Substitutions in a nanobody modelled against a Parabacteroides DUF3244 protein

The target was a DUF3244 domain-containing protein from Parabacteroides, and the sequence used may represent a single domain of it.

Target sequence: MKTIKKLGNLILILTISLPCFAKKKVEFKGDFRKWIKTSTSEIPIHGWVEDNNKDLLLEFSTNLGTVQVTVTNSEGEIVYNQSIVTKPSVVISLDEEIREGATVSITDGKNLVYGEI

Starting nanobody sequence: QVQLQESGGGLVQAGGSLRLSCTTSGFDISKYFLSWFRQAPGEEREFVGEINGSSDFTRYADSVKGRFTISRDNAKNTFYLQMNSLKTEDTAVYYCARLIHMVGGRRVTEGYDPWGQGTQVTVSS

A model of the two together, with the target as the first chain:
Amino acid sequence: MKTIKKLGNLILILTISLPCFAKKKVEFKGDFRKWIKTSTSEIPIHGWVEDNNKDLLLEFSTNLGTVQVTVTNSEGEIVYNQSIVTKPSVVISLDEEIREGATVSITDGKNLVYGEI
Amino acid sequence: QVQLQESGGGLVQAGGSLRLSCTTSGFDISKYFLSWFRQAPGEEREFVGEINGSSDFTRYADSVKGRFTISRDNAKNTFYLQMNSLKTEDTAVYYCARLIHMVGGRRVTEGYDPWGQGTQVTVSS
Repeated sequence: MKTIKKLGNLILILTISLPCFAKKKVEFKGDFRKWIKTSTSEIPIHGWVEDNNKDLLLEFSTNLGTVQVTVTNSEGEIVYNQSIVTKPSVVISLDEEIREGATVSITDGKNLVYGEI
Repeated sequence: QVQLQESGGGLVQAGGSLRLSCTTSGFDISKYFLSWFRQAPGEEREFVGEINGSSDFTRYADSVKGRFTISRDNAKNTFYLQMNSLKTEDTAVYYCARLIHMVGGRRVTEGYDPWGQGTQVTVSS
């Protein structure tokens, strides 16, 4: 995480607050009923595209086991397709920028959620 | 030229099986989500199911779950719809299509390009 080291010497308050203002939240929707056991309808996954437009931050509020994460670009091409073991925070680095019109899909074979950028 | 072509439609008795093929050209199916839709007379096109072209993950409409299966053969640039336990309400023109993007957070016809020309499936009682 070379970028994190470079930020460590900046003015602490400004560095923490300002560089993260432009994160773009990914609003997930879909069928996640097998991931939750209560009447709550909250999706246990949150996501953001980082300021560099190449990193996708995923936060899993509960252990979902192994999921397949697929990212498609604005032209419909799959540019990322990997199985990951869920952790509270996972960063996915892409080889191309995540632009408007891209889609993130997350599934464990029984549940499927997706979000548009 | 990007193209999709359905084949394998026909007349089948209720309870029977039929396999549709979607042959593609001009793009690599391993890089896209690929879908089947159907349209009965006087109805809007209805999502049937999809496959991730780079994996075996599939998703189906509730009306066909457990009866229909989507598969792919990336070497042939072809994906399939296996329809089992057919019912008269499965009678429709079946289309294959490539997903480009969701519209309003949903998989709707406007998010697909291109479409096949369609193949008729008729299920008789």

Residues are numbered sequentially along each chain, not by an antibody scheme. The site on the target comprised strands bearing T70, T72, N81, T103, T107, L112, Y114 and E116, together with a loop running from S74 to I78. All three of the nanobody's binding loops, CDR1 to CDR3, met this surface. All structures and binding outcomes here were predicted, and none was measured. Each trial modified the baseline, meaning the best design up to that point, and was compared with it.

Trial 1 combined S55H in CDR2 with I100N in CDR3. S55 had grazed target Q68 and N81, and the backbone of I100 had hydrogen-bonded to that of target G76. Predicted binding was much weaker, and the starting design remained the baseline. The variant could not be placed reliably on the target, so neither the added bulk at 55 nor the polarity at 100 could be singled out.

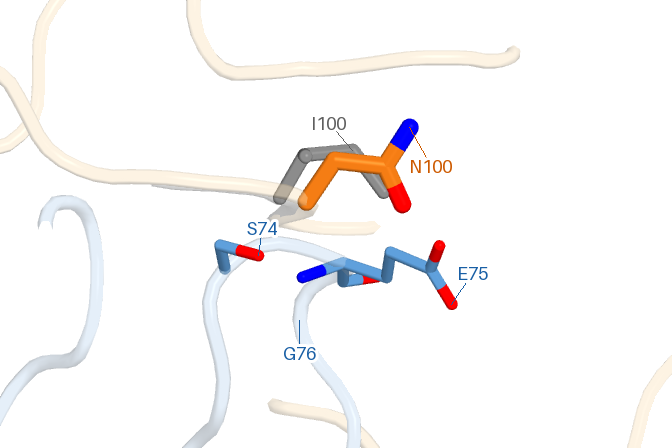
I100N overlaid on the earlier design's pose near target S74, E75 and G76, with the old side chain gray, the new one orange and target residues blue. Here and below, any dashes link polar atoms that lie close in one sampled model; the text goes by what most predictions agree on, which may be fewer bonds.

Trial 2 made F33N in CDR1 and G105Y in CDR3. F33 had rested on target T70 and T72, while the G105 backbone had hydrogen-bonded to target Y114 and E116. The calculation disfavored the pair, and it was dropped. N33 only brushed target T72 and I78. Y105 lay against target K29 and Y114 without the former backbone bonds, and binder M102 lost target E116. Removing either the aromatic cover or the flexible glycine could have been responsible.

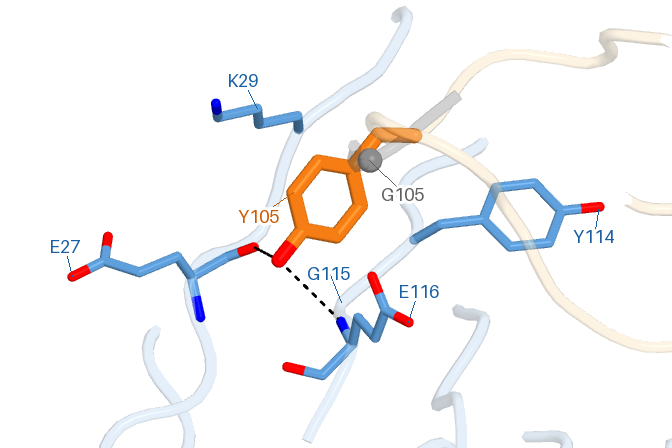
G105Y with target E27, K29, Y114, G115 and E116.

Trial 3 introduced M102P in CDR3, where methionine had stretched across target T103, Y114 and E116. Predicted binding improved, and the variant became the baseline. Of those partners, proline kept only T103. Binder S55 gained a hydrogen bond to target N81, while binder G105 lost its bond to target E116. Since the new residue touched less, the benefit may have come from its ring restricting the loop to a suitable shape.

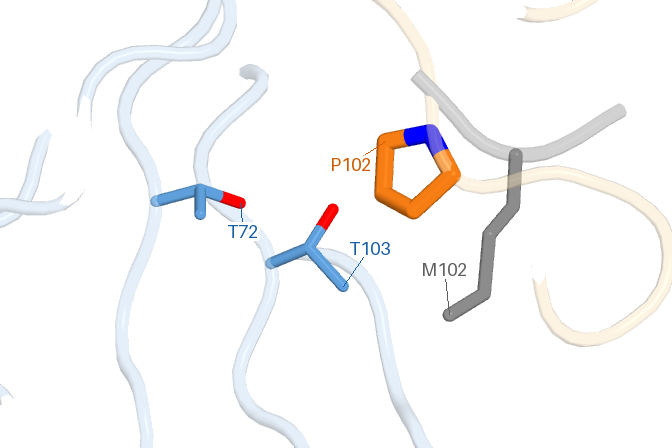
M102P with target T72 and T103, the old binder overlaid on the new pose.

Trial 4 paired Y32F in CDR1 with V103I in CDR3. Y32 had lain against target G76 and E77, and V103 had no consistent partner. The modelled interaction got stronger, and both substitutions were kept. F32 preserved the tyrosine's contacts, I103 lightly touched target Y114, and the binder's G104 backbone gained a hydrogen bond to that residue. The larger side chain at 103 may have helped seat CDR3, although this trial did not separate the two changes.

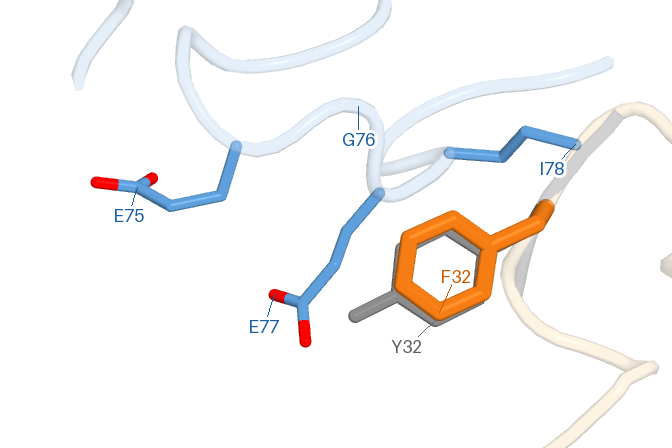
Y32F beside target E75, G76, E77 and I78.

Trial 5 shortened a CDR3 side chain with I100V. In the baseline, I100 leaned on target E75. Predicted binding was reduced, so isoleucine stayed. V100 formed a backbone hydrogen bond with target G76, and binder P102 gained contacts with target T72 and T103. However, binder F33 left target T72, and binder G104 lost its bond to target Y114. The missing methyl group apparently altered how the surrounding loops sat.

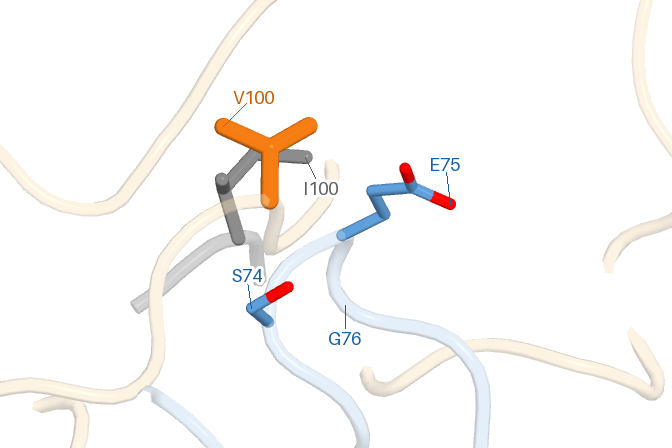
I100V with target S74, E75 and G76.

Trial 6 made K31H in CDR1 and N52M in CDR2. K31 had shared a backbone hydrogen bond with target I78, and N52 had hydrogen-bonded to target N81. The modelled interface deteriorated, and neither change was retained. H31 kept the backbone bond, while M52 pressed against target T70, I78 and N81. Binder positions 52 and 55 both lost their hydrogen bonds to N81, suggesting that nonpolar bulk was a poor replacement there, though K31H may also have contributed.

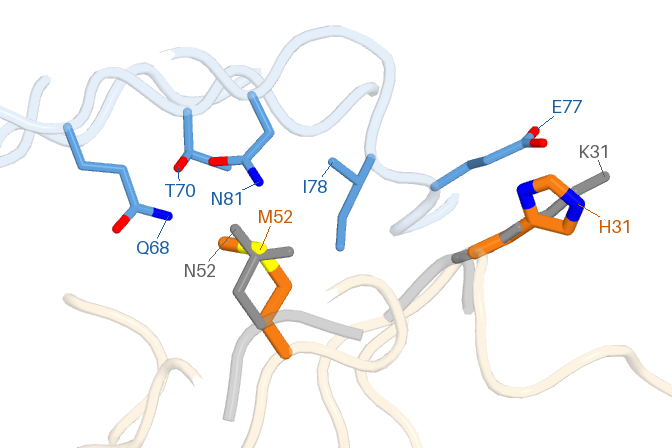
N52M and K31H with target Q68, T70, E77, I78 and N81.

Trial 7 combined K31H with R106L in CDR3. K31 had bonded to the backbone of target I78, and R106 had hydrogen-bonded to target S105. The calculation strongly disfavored this variant, and the baseline stood. H31 kept its bond and added contact with target E77, but L106 had no stable partner, the pose shifted, and binder S55 lost its bond to target N81. Leucine's inability to make a side-chain hydrogen bond was one possible cause.

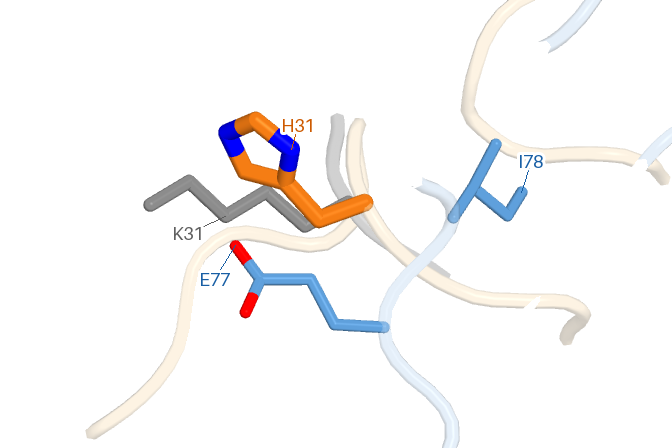
K31H beside target E77 and I78.

Trial 8 introduced S54K in CDR2 together with R106N. S54 had touched target I78 and hydrogen-bonded to target N81, and R106 had bonded to target S105. Predicted binding was weaker, and the pair was discarded. K54 kept only the I78 contact, and N106 merely grazed target Y114. Binder S55 and G104 also lost hydrogen bonds. New bonds from binder N52 to target T70 and from binder H101 to target E116 apparently did not compensate.

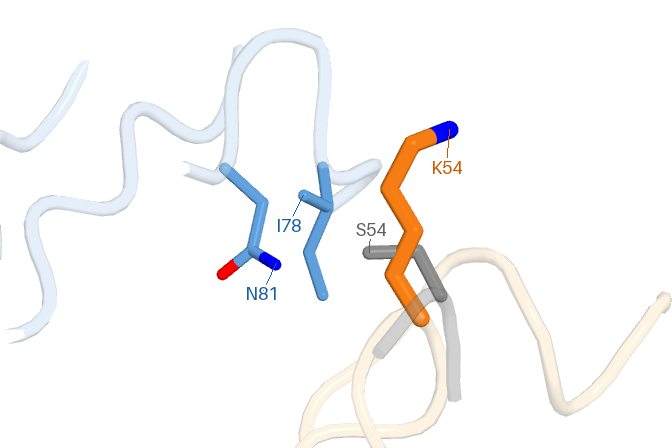
S54K with target I78 and N81.

Trial 9 exchanged neighboring CDR2 residues through G53S and S54G. G53 had skimmed target I78, while S54 had engaged target I78 and N81. Predicted binding was greatly reduced, leaving the baseline in place. No dependable pose emerged. Glycine permits backbone angles that other residues resist, so moving it may have distorted the turn.

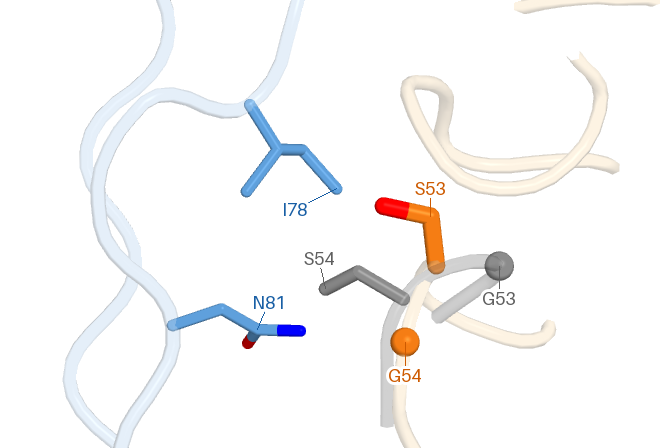
S54G and G53S with target I78 and N81.

Trial 10 changed the same serine alone, with S54V, at its contact with target I78 and N81. Predicted binding was essentially unchanged, and serine was retained. Valine lay against both residues without the hydrogen bond, and binder F57 lost contact with target T107. The serine's bond therefore seemed dispensable when a compact side chain supplied packing instead.

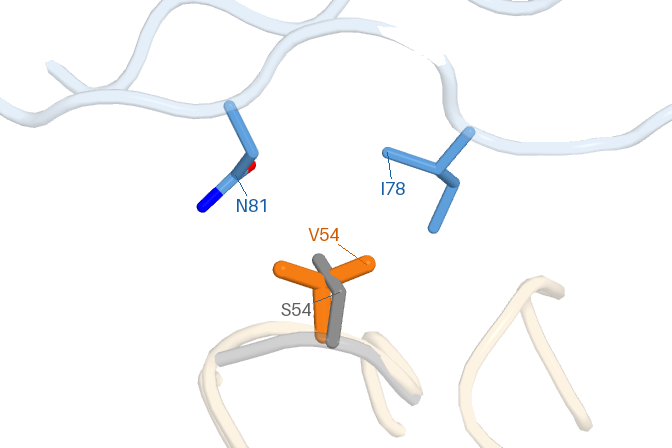
S54V with target I78 and N81.

Trial 11 placed an aromatic ring in CDR3 with P102Y, where proline had rested on target T103. The modelled interaction got much weaker, and proline stayed. Y102 reached target Y114 as well as T103, but binder G104 and R106 lost their hydrogen bonds to target Y114 and S105, respectively. The extra contact probably came at the expense of the loop's shape.

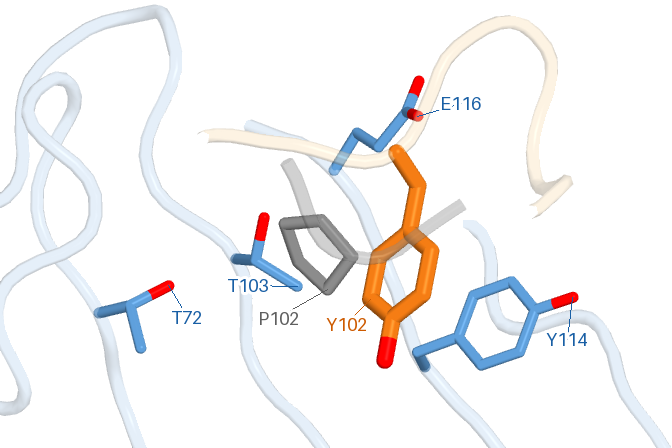
P102Y with target T72, T103, Y114 and E116.

Trial 12 made P102I, again replacing the proline that lay on target T103. This was strongly disfavored by the calculation and was not kept. I102 touched target T103, Y114 and E116, and the binder backbone at 104 and 105 bonded to E116, while the G104 bond to Y114 and some CDR1 and CDR2 contacts disappeared. Methionine, tyrosine and isoleucine had all reached more of the target than proline yet fared worse, supporting a role for backbone constraint.

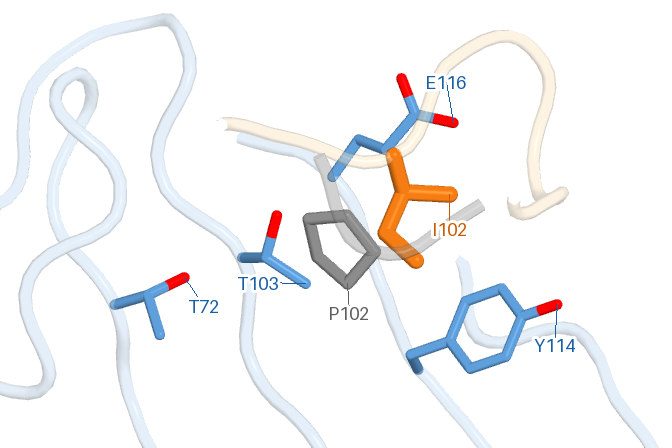
P102I with target T72, T103, Y114 and E116.

Trial 13 combined H101N and G104A in CDR3. H101 had brushed target E116, and the G104 backbone had hydrogen-bonded to target Y114. The modelled interface improved, and both changes entered the baseline. Neither new residue held a lasting contact. Elsewhere, binder N52 bonded to target T70, binder F57 met target D108, and binder I103 settled against target Y114. Contacts at the substituted positions did not explain the gain, which may have been indirect.

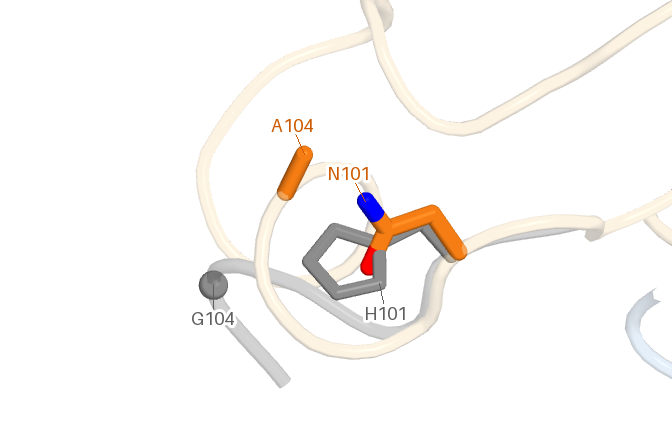
G104A and H101N, the old binder overlaid on the new pose, with no target residue close enough to draw.

Trial 14 made F32N and R106Y. F32 had covered target G76 and E77, and R106 now lay along target L112 and Y114. Predicted binding was far weaker, and both were rejected. The model gave no trustworthy placement, leaving it unclear whether the cause was the ring removed at 32, the ring added at 106, or both.

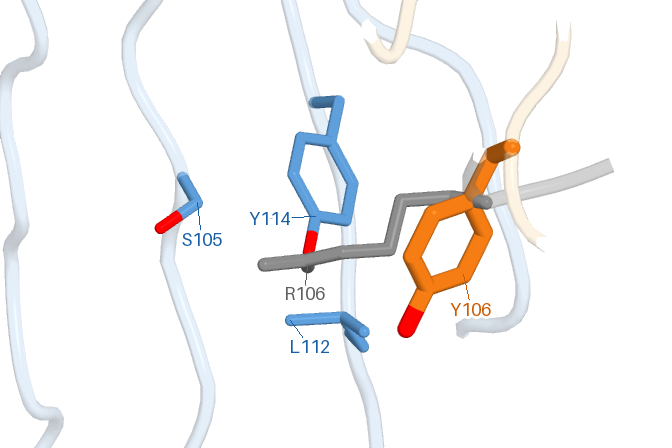
R106Y with target S105, L112 and Y114.

Trial 15 paired D56G in CDR2 with R106H. D56 had no persistent contact, whereas R106 had rested on target L112 and Y114. The calculation favored the pair, which was carried forward. H106 hydrogen-bonded to target S105 while touching target L112, and G56 stayed free of the target. Binder I103 gained packing and a backbone bond with target K29, and binder P102 reached target T72, although binder S55 lost its bond to target N81. Histidine's compact polar ring plausibly suited the adjacent serine and leucine, but D56G could also have helped.

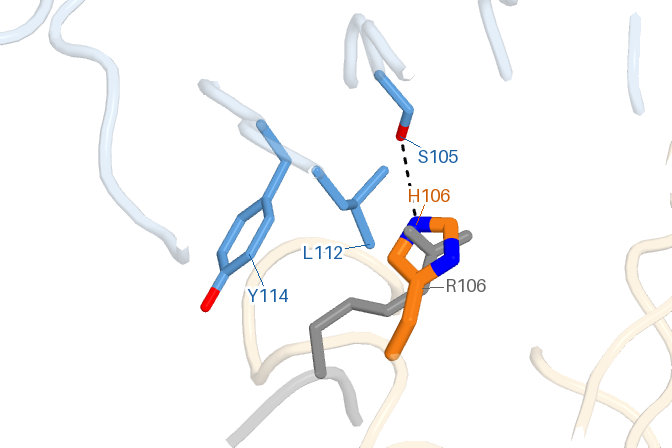
R106H with target S105, L112 and Y114.

Trial 16 restored a hydroxyl with F32Y, on the ring lying against target G76 and E77. Predicted binding stayed about the same, and the baseline kept phenylalanine. Tyrosine made the same contacts, so the hydroxyl appeared unimportant. This hinted that V103I had driven the gain in trial 4, although the surrounding sequence had since changed.

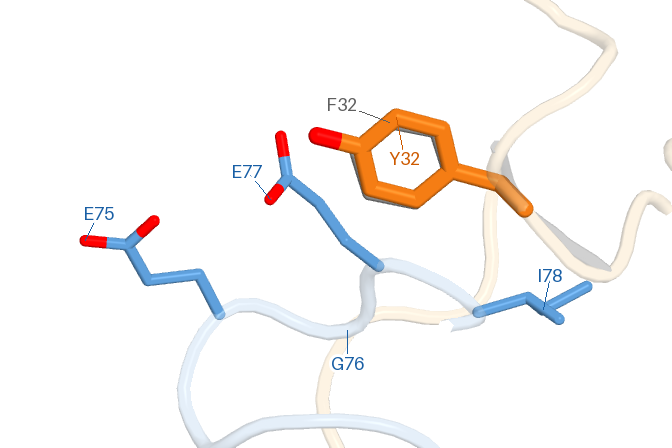
F32Y beside target E75, G76, E77 and I78.

Trial 17 introduced N52H and R59F in CDR2. N52 had hydrogen-bonded to target T70 and N81, and R59 had lain against target G109 and L112. The modelled interface deteriorated sharply, and the variant was set aside. Its pose was too uncertain to assign contacts. Histidine may have failed to match asparagine's bonding geometry, or a rigid phenyl ring may have fitted poorly in place of flexible arginine.

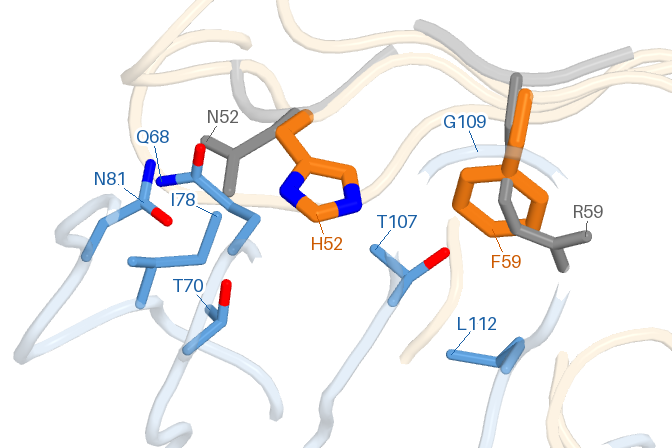
R59F and N52H with target Q68, T70, I78, N81, T107, G109 and L112.

Trial 18 made F33T alone, where the ring had spanned target T70, T72 and I78. The modelled interaction got weaker, and phenylalanine was kept. T33 only grazed I78. Binder S54 lost its bond to target N81, and binder P102 and I103 lost packing against target T72 and K29, respectively. Consistent with trial 2, a small polar residue seemed unable to fill this space or support the neighboring loops.

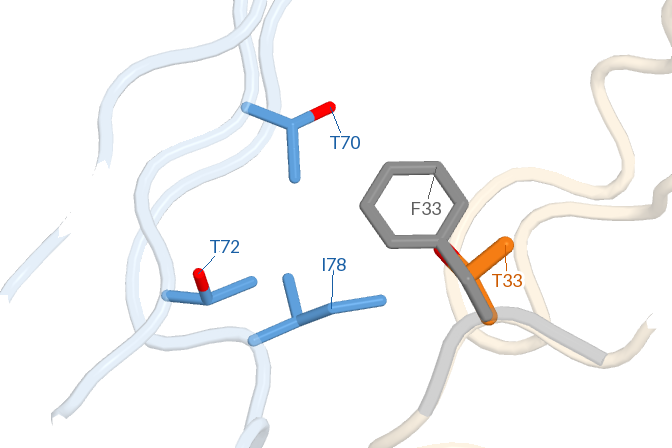
F33T with target T70, T72 and I78.

The best design overall was the one from trial 15, carrying Y32F, D56G, H101N, M102P, V103I, G104A and R106H. Its predicted binding was much stronger than that of the starting nanobody, and its interface was modelled with confidence.

Final nanobody sequence: QVQLQESGGGLVQAGGSLRLSCTTSGFDISKFFLSWFRQAPGEEREFVGEINGSSGFTRYADSVKGRFTISRDNAKNTFYLQMNSLKTEDTAVYYCARLINPIAGHRVTEGYDPWGQGTQVTVSS

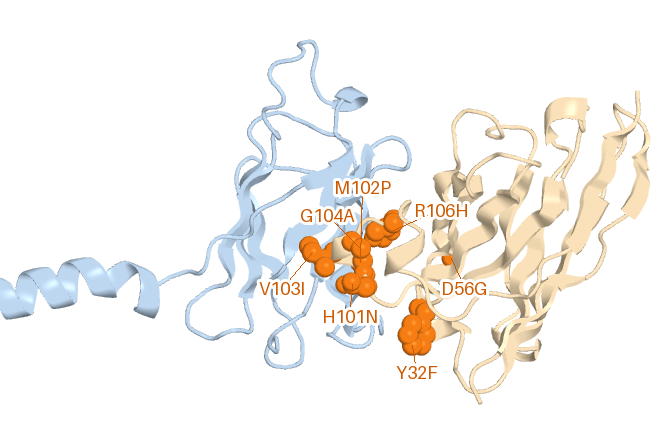
The whole final complex, with the target pale blue, the binder pale orange and side chains that differ from the start as orange spheres.

Against this target, the predictions favored aromatic residues in CDR1, with phenylalanine at 33 covering target T70, T72 and I78, and either phenylalanine or tyrosine at 32 against target G76 and E77. Binder K31 held target I78 through its backbone. In CDR2, the preferred arrangement had N52 hydrogen-bonding to target T70 and N81, glycine at 53, and a compact serine or valine at 54. Binder F57 and R59 covered the area around target T107, G109 and L112. In the binder framework, D62 formed a salt bridge with target K34 and K65 placed a like charge nearby, but neither was varied.

In CDR3, the predictions favored isoleucine over valine at 100 and, most clearly, proline at 102 against target T72 and T103. Isoleucine at 103 beside target K29 and histidine at 106 beside target S105 and L112 were also favored, though only within paired substitutions, as were the binder's noncontacting G56, N101 and A104. The calculations argued against small polar residues at 33 and against trading the proline for a larger side chain merely to add contacts. Less certainly, because these changes came in pairs, they disfavored histidine at 31, bulkier residues at 52, relocation of the glycine at 53, and leucine, asparagine or tyrosine at 106.